Side-chain changes in a nanobody against a BrnT family toxin

A leucine on one helix of the target, a BrnT family toxin, lay in the middle of the binding site, with side chains from the nanobody's CDR1 and CDR2 gathered around it. Every structure and binding effect described here came from computation, not from measurement.

Target sequence: MLDGQGFVWDSDKASRNASQHGVSFEQAREAFLDPLARYEDASPQEEARQACIGLTIEYRLLYVVHVIREGDVLRLISARLAEPAERRRYEND

Starting nanobody: EVQLVESGGGVVQPGGSLRLSCAASGFTSIVDVMYWYRQAAGIERELIASIFFPSVKYYVDSVKGRFTISRDNSENTMYLQMNSLRAEDTGLYYCASKRFGFPSVGANGNIYWGQGTLVTVSS

Predicted structure:
């Protein structure tokens, strides 16, 4: 069940993301709770796409690509475990 | 700038309840993350609860089931309902807000803090 206020996503994209990366978009929302979460530009040539590098409640460090839409809604694009370079950026703030 | 003002602290007996408020002013967004921290004497601040938008919440184990975080976006106010208070809950309670979406590097760049409200649990 989508807890949809504040977050939107394409259901087919969410299913593919879970199959490919083992991360649900429901779980990806938790990375945004991390007070140490780091935000980086992900696609400056198009929409204001950003990546959130943040820990979930179960301490998985995720890389979550998203777009801020009008009305302060987040569209989730992809989510996966952070790679070593991304973990280093998170740790070396 | 974002300004956060806590209220609702006070003296209460063990087993009692308090409701803390955090009024936010300035430029804020519904997608900003808000937090409650507490600080006991001689200890660093510890995160105790978080809320992102109206529906994603986190609590540390020591307060889970006793404290409830909530947020009223129409009044730009966050609350912490604290029930079954214990002496170890005594401390200075801070609200904090992390600005979402701002492209900055580093952990401290986007966190705003209130000045704190004191909670004392004693018989």
């Amino acid at each position: 069940m989508l807890d949809g206020q504040g977050f939107v996503w394409d259901s087919d994209k969410a299913s593919r993301n879970a199959s490919q990366h083992g991360v649900s978009f429901e779980q990806a929302r938790e990375a945004f709770l991390d007070p140490l979460a780091r935000y980086e530009d992900a696609s400056p040539q198009e929409e204001a796409r950003q990546a959130c590098i943040g820990l979930t409640i179960e301490y998985r460090l995720l890389y979550v690509v998203h777009v801020i839409r009008e009305g302060d809604v987040l569209r989730l694009i992809s989510a996966r475990l952070a790679e070593p370079a991304e973990r280093r950026r998170y740790e070396n703030d | 700038e974002v300004q956060l003002v806590e209220s609702g602290g006070g003296v209460v007996q063990p087993g009692g309840s308090l409701r803390l408020s955090c009024a936010a002013s300035g430029f804020t967004s519904i997608v900003d993350v808000m937090y409650w921290y507490r600080q006991a004497a001689g200890i660093e601040r510890e995160l105790i609860a978080s809320i992102f938008f109206p529906s994603v919440k986190y609590y540390v184990d020591s307060v889970k089931g006793r404290f409830t975080i909530s947020r009223d976006n129409s009044e730009n106010t966050m609350y912490l309902q604290m029930n079954s208070l214990r002496a170890e809950d005594t401390g200075l309670y801070y609200c904090a807000s992390k600005r979402f979406g701002f492209p900055s590097v580093g952990a401290n760049g986007n966190i705003y803090w209130g000045q704190g409200t004191l909670v004392t649990v004693s018989s």

Numbering runs sequentially along each chain, not by an antibody scheme. That leucine, target L33, met binder V33, S50, F52 and V56, and its backbone was hydrogen-bonded to binder Y35. CDR2 also covered target F7, and CDR1 rested against target D72. In CDR3, K98 hydrogen-bonded to the backbone of target P35 and A37, while F100 lay against target F32 and Y39.

Round 1. With S50N in CDR2 and F100W in CDR3, predicted binding suffered greatly relative to the start, the first working design. Binder S50 had touched target L33, and F100 had met target F32 and Y39. Both replacements were larger, so crowding was plausible, but the variant had no reliable pose and neither change could be blamed alone.

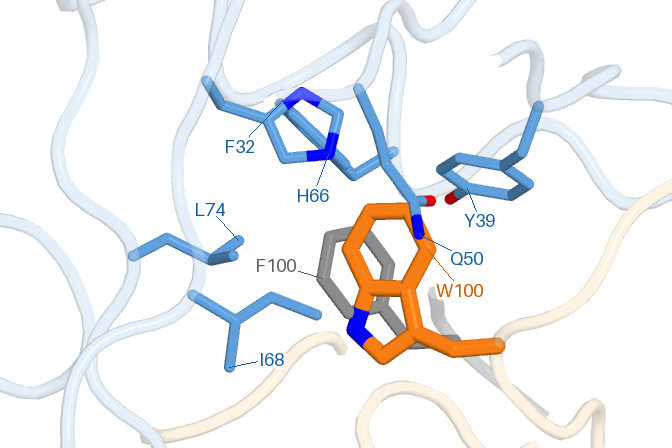
F100W overlaid on the earlier pose, with the old side chain gray, the new one orange, and target F32, Y39, Q50, H66, I68 and L74 blue. These views use one predicted model apiece and draw its polar contacts as dashes; the discussion ignores those that don't recur across predictions.

Round 2. Next came S50A alone, which sharply lowered the predicted affinity. The complex could not be modelled with confidence. Alanine is smaller than serine, so crowding against target L33 was an unlikely cause. The hydroxyl may have mattered, although no hydrogen bond to the target was seen.

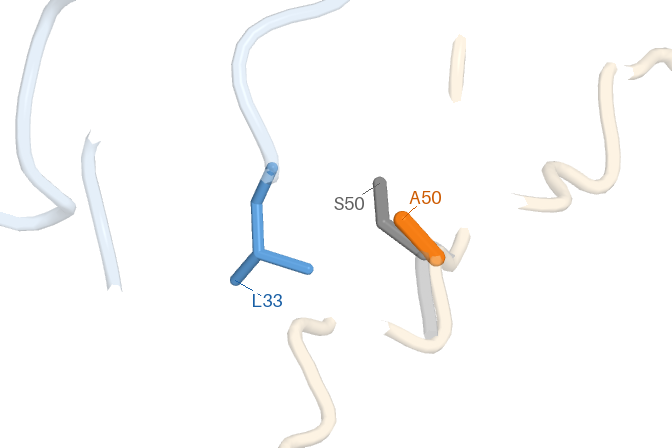
S50A overlaid on the earlier pose, beside target L33.

Round 3. For S55I in CDR2, the computed result was a large decrease in binding. The serine had only grazed target Q5 and R29, and the variant found no convincing placement. Such light contacts did not explain the loss, though a branched side chain may have suited the loop poorly.

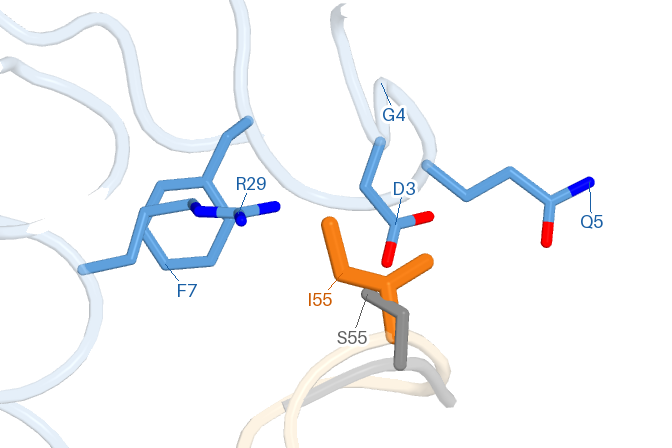
S55I superimposed on the earlier pose, near target Q5, F7 and R29.

Round 4. Together, S29N in CDR1 and V56I in CDR2 hardly altered the predicted affinity. Isoleucine met the same target residues as valine: F7, R29 and L33. Binder position 29 lost its faint touch on target D72, and binder S50 came away from target L33. The start remained the working design.

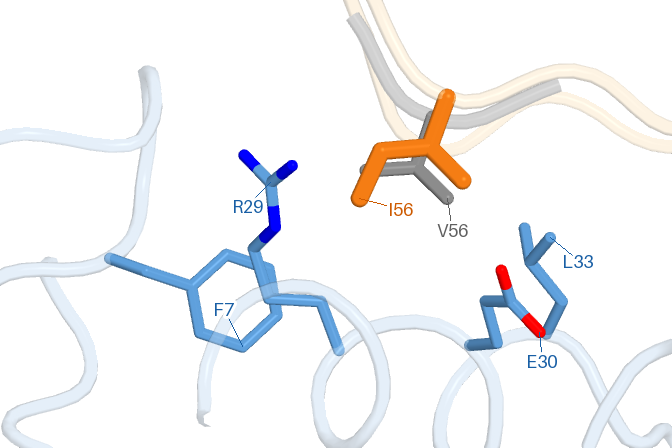
V56I among target F7, R29, E30 and L33.

Round 5. With F100V, predicted binding improved greatly, and this variant became the working design. Valine kept the contacts with target F32 and Y39 and also reached target L74. A compact hydrophobic group probably settled into this nonpolar patch more easily than a ring, a reading consistent with the tryptophan variant of round 1.

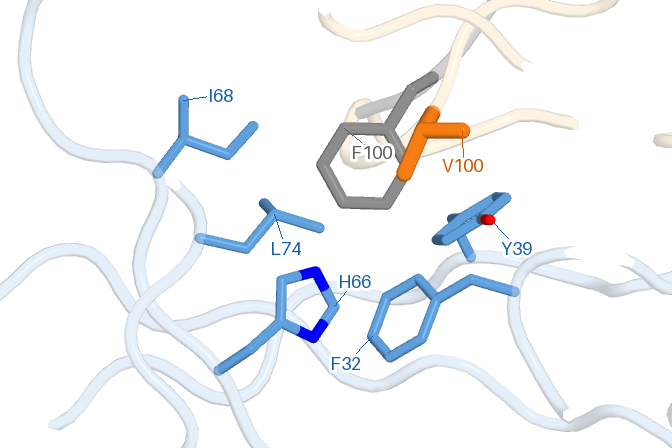
F100V with target F32, Y39, H66, I68 and L74.

Round 6. The next change was K98F, and expected affinity fell far below that of the working design. Lysine had hydrogen-bonded to the backbone of target P35 and A37 while lying against P35 and Y39. No dependable pose emerged for the variant. Exposed backbone carbonyls suit a hydrogen-bond donor, and the phenyl ring's lack of one was the likely problem.

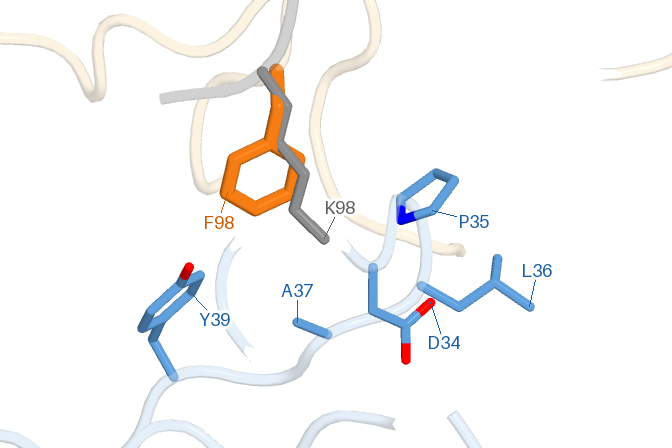
K98F overlaid on the earlier pose, beside target P35, A37 and Y39.

Round 7. For F52D in CDR2, the predicted effect was a steep drop in binding. The ring had rested on target F7 and L74, and the aspartate variant could not be placed reliably. Burying a charge against these nonpolar side chains would presumably have stripped away its water without supplying a partner.

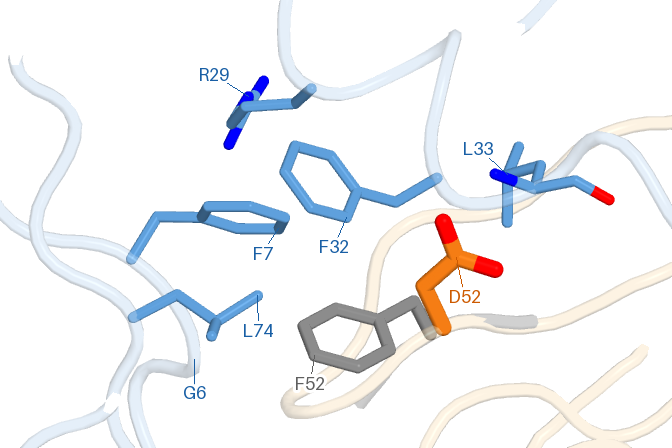
F52D superimposed on the earlier pose, among target F7, F32, L33 and L74.

Round 8. Within CDR1, V31L greatly increased the predicted affinity and joined F100V in the working design. Valine had touched only target D72, whereas leucine reached target I68 as well. The longer side chain seemed to bridge a gap to a hydrophobic partner on the target's strand.

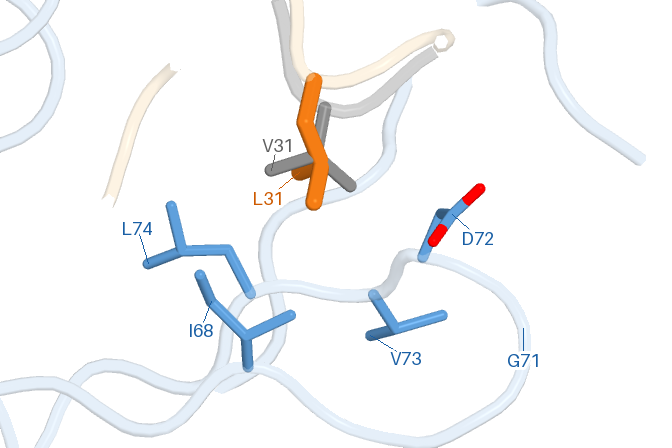
V31L near target I68, D72 and L74.

Round 9. With K57V in CDR2 and F102R in CDR3, modelled binding was essentially unaffected, and the pair was not kept. Binder position 57 skimmed target L33 and I57 either way. Binder F102 had covered target Y39, E40, D41 and Q50, with a backbone hydrogen bond to Q50, while arginine merely brushed Y39. Binder S55 gained contact with target Q5, so the lost contacts were perhaps offset or worth little.

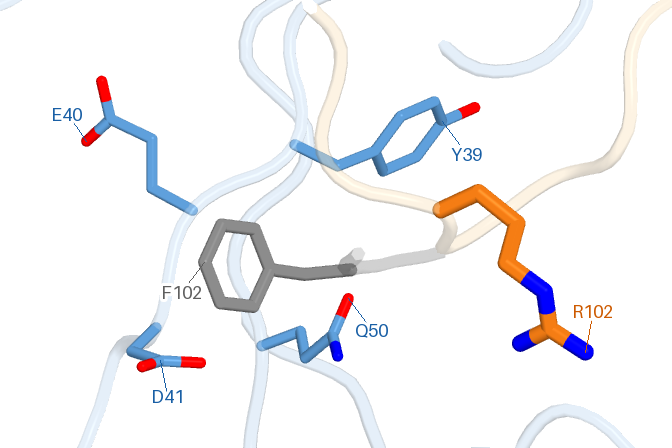
F102R with target Y39, E40, D41 and Q50.

Round 10. R99Y and G101R came together in CDR3, and the computed affinity was much lower. Both original residues had lightly touched target Y39, and the glycine also Q50 and I68. The variant gave no trustworthy pose. Added bulk or lost glycine flexibility may have disturbed the loop around binder V100, but the two changes were not separated.

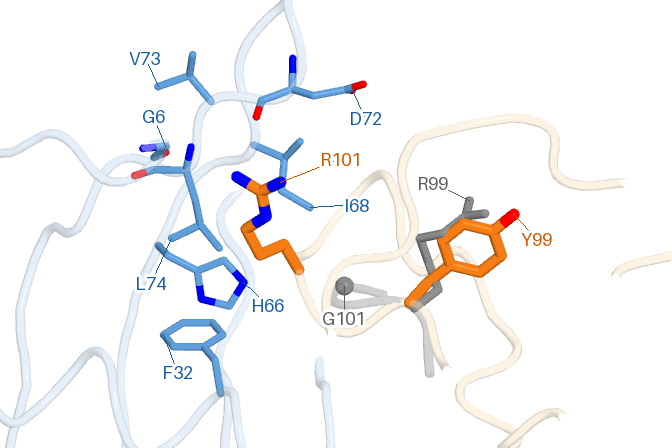
G101R and R99Y overlaid on the earlier pose, near target F32, H66, I68 and L74.

Round 11. For Y35H with F102L, the prediction was a large loss of binding. Binder Y35 had hydrogen-bonded to the backbone of target L33 and leaned on L33 and P35, while F102 had lain over target Y39, E40, D41 and Q50. The new pose was too uncertain to read. Round 9 cast suspicion on the shorter histidine, although Y35H was never tried alone.

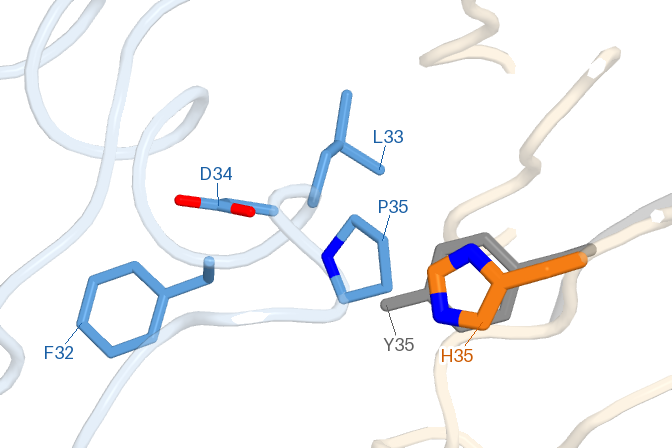
Y35H beside target F32, L33, D34 and P35.

Round 12. I30S in CDR1 and P54S in CDR2 increased the predicted affinity, and both entered the working design. Isoleucine had simply rested against target D72, whereas serine hydrogen-bonded to it, and binder S29 now did too. Binder position 54 stayed in marginal contact with target Q5. Hydroxyls suit a carboxylate, which offered a plausible explanation, but removing the proline might also have contributed.

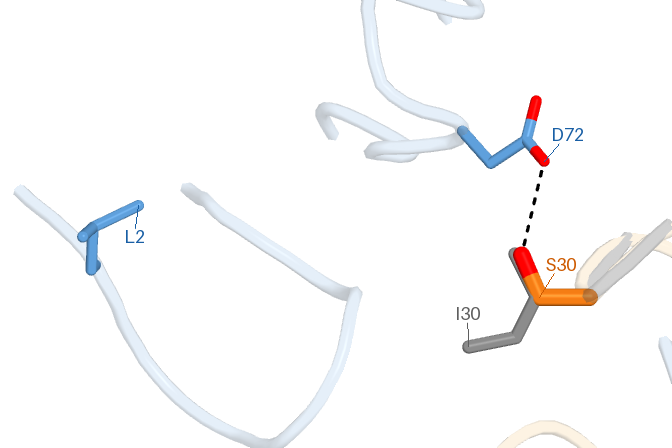
I30S with target L2 and D72.

Round 13. With F53T in CDR2, predicted binding suffered badly. The ring had spanned target Q5, G6, F7 and L74, while threonine contacted only Q5, adding a hydrogen bond to its backbone. That bond apparently could not repay the loss of hydrophobic cover over F7 and L74.

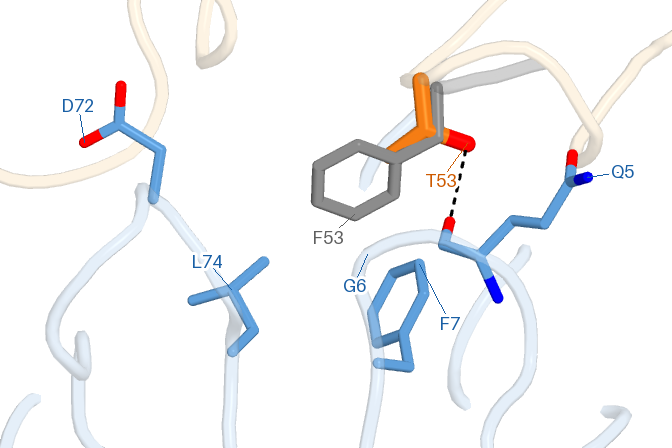
F53T near target Q5, G6, F7 and L74.

Round 14. Then came F102A, which neither clearly raised nor lowered the expected affinity and was not retained. The ring's contacts with target E40 and Q50 disappeared, leaving alanine just grazing target Y39. The backbone hydrogen bond to Q50 passed from binder position 102 to G101, which may have cushioned the loss.

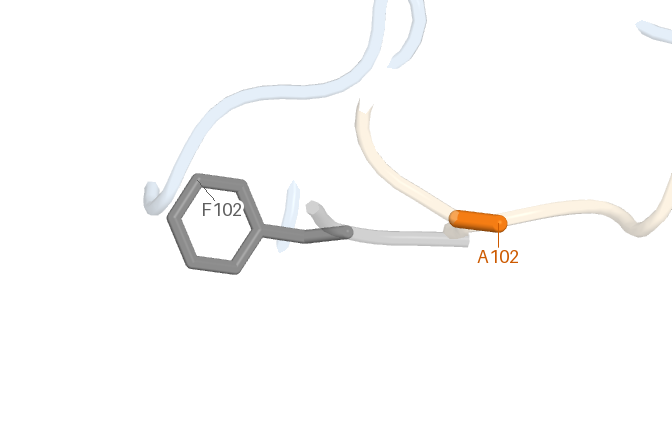
F102A, with the old binder overlaid on the new pose and no target residue near enough to draw.

Round 15. For F52L, computed binding showed little difference, and the working design kept its phenylalanine. The ring had met target F7, F32 and L74, while leucine held only F7. Binder L31 and V100 picked up target L74, however. Set against round 7, this suggested that hydrophobic character mattered more here than aromaticity.

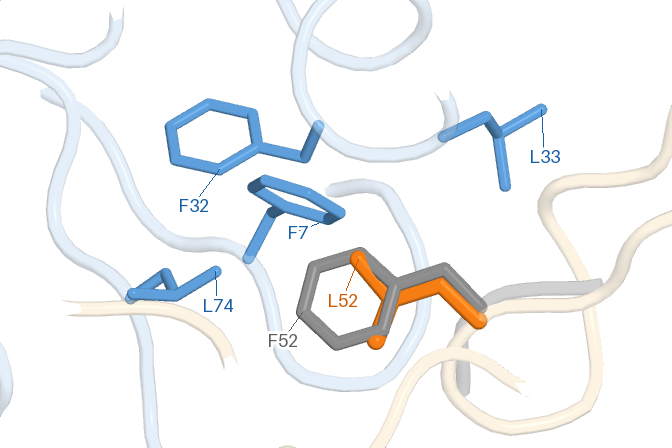
F52L among target F7, F32, L33 and L74.

Round 16. Within CDR2, S54F did not appreciably alter the predicted affinity and was set aside. The ring lay against target Q5, which serine had scarcely reached. Covering a polar loop residue probably offered little hydrophobic reward.

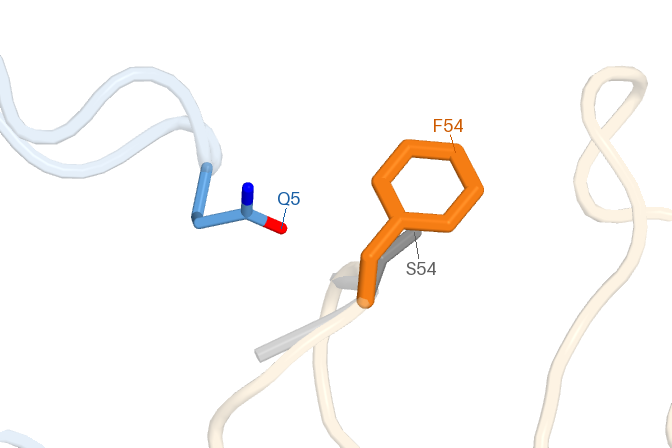
S54F beside target Q5.

Round 17. With F102H, modelled binding stayed about level, so the working design stood. Histidine only skimmed target Y39 and Q50, giving up the closer contacts with E40 and Q50 and the backbone hydrogen bond. These again appeared dispensable.

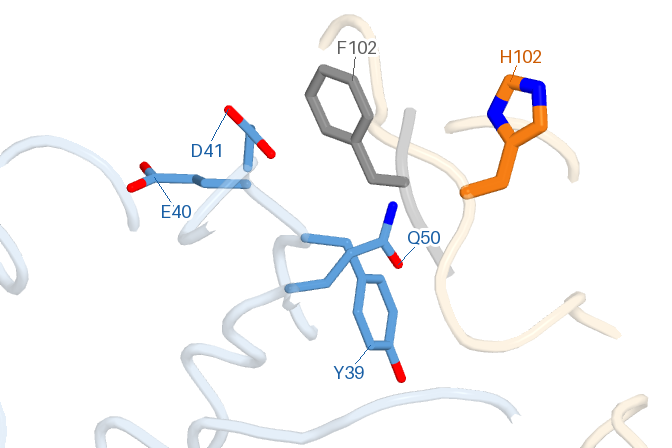
F102H with target Y39, E40, D41 and Q50.

Round 18. F102Y left the predicted affinity close to that of the working design and was not adopted. Tyrosine preserved phenylalanine's contacts with target E40 and Q50, including the backbone hydrogen bond, and added target Y39 and D41. Broader contact with this largely polar surface seemed to count for little.

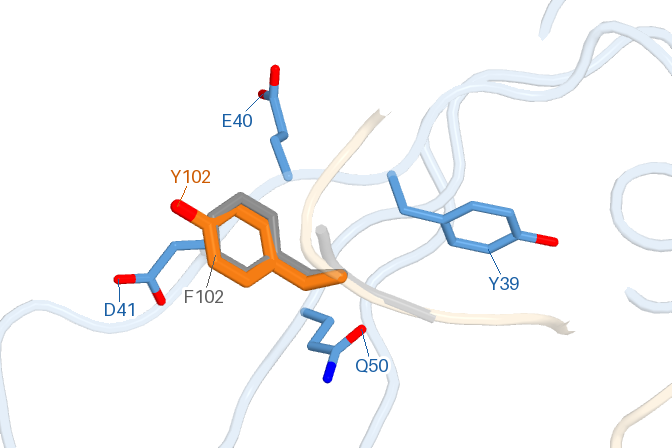
F102Y with target Y39, E40, D41 and Q50.

The best design overall was that of round 12, carrying I30S, V31L, P54S and F100V. It was predicted to bind far better than the start, with a confidently modelled interface.

Final nanobody: EVQLVESGGGVVQPGGSLRLSCAASGFTSSLDVMYWYRQAAGIERELIASIFFSSVKYYVDSVKGRFTISRDNSENTMYLQMNSLRAEDTGLYYCASKRVGFPSVGANGNIYWGQGTLVTVSS

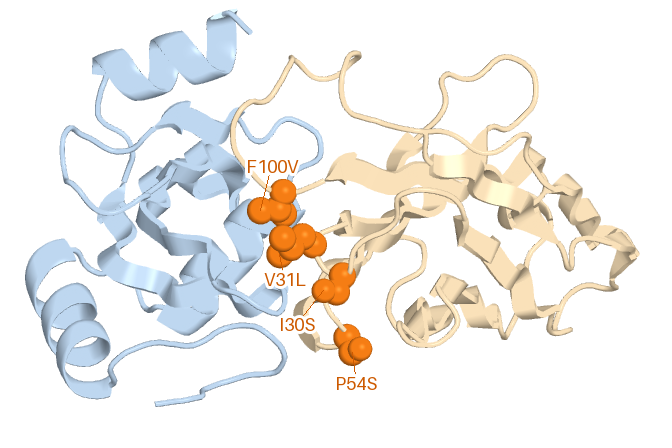
The whole final complex, with the target pale blue, the binder pale orange and the side chains that differ from the start as orange spheres.

The predictions favored well-fitted hydrophobic side chains over the target's nonpolar surface: a compact valine at binder position 100 against target F32 and Y39, leucine at 31 reaching target I68, phenylalanine or leucine at 52 on target F7, and phenylalanine at 53 across target F7 and L74. Around these they favored hydrogen-bond donors, namely binder K98 for the backbone of target P35 and A37 and, on the evidence of paired changes, binder Y35 for the backbone of target L33 and serines at 29 and 30 for target D72.

Binder positions 54 and 102 tolerated quite different side chains, while 50 and 55 fared best as serine. The predictions argued against aspartate at 52, a small polar residue at 53, losing the donor at 98, a large ring at 100, and adding bulk at 99 and 101 together.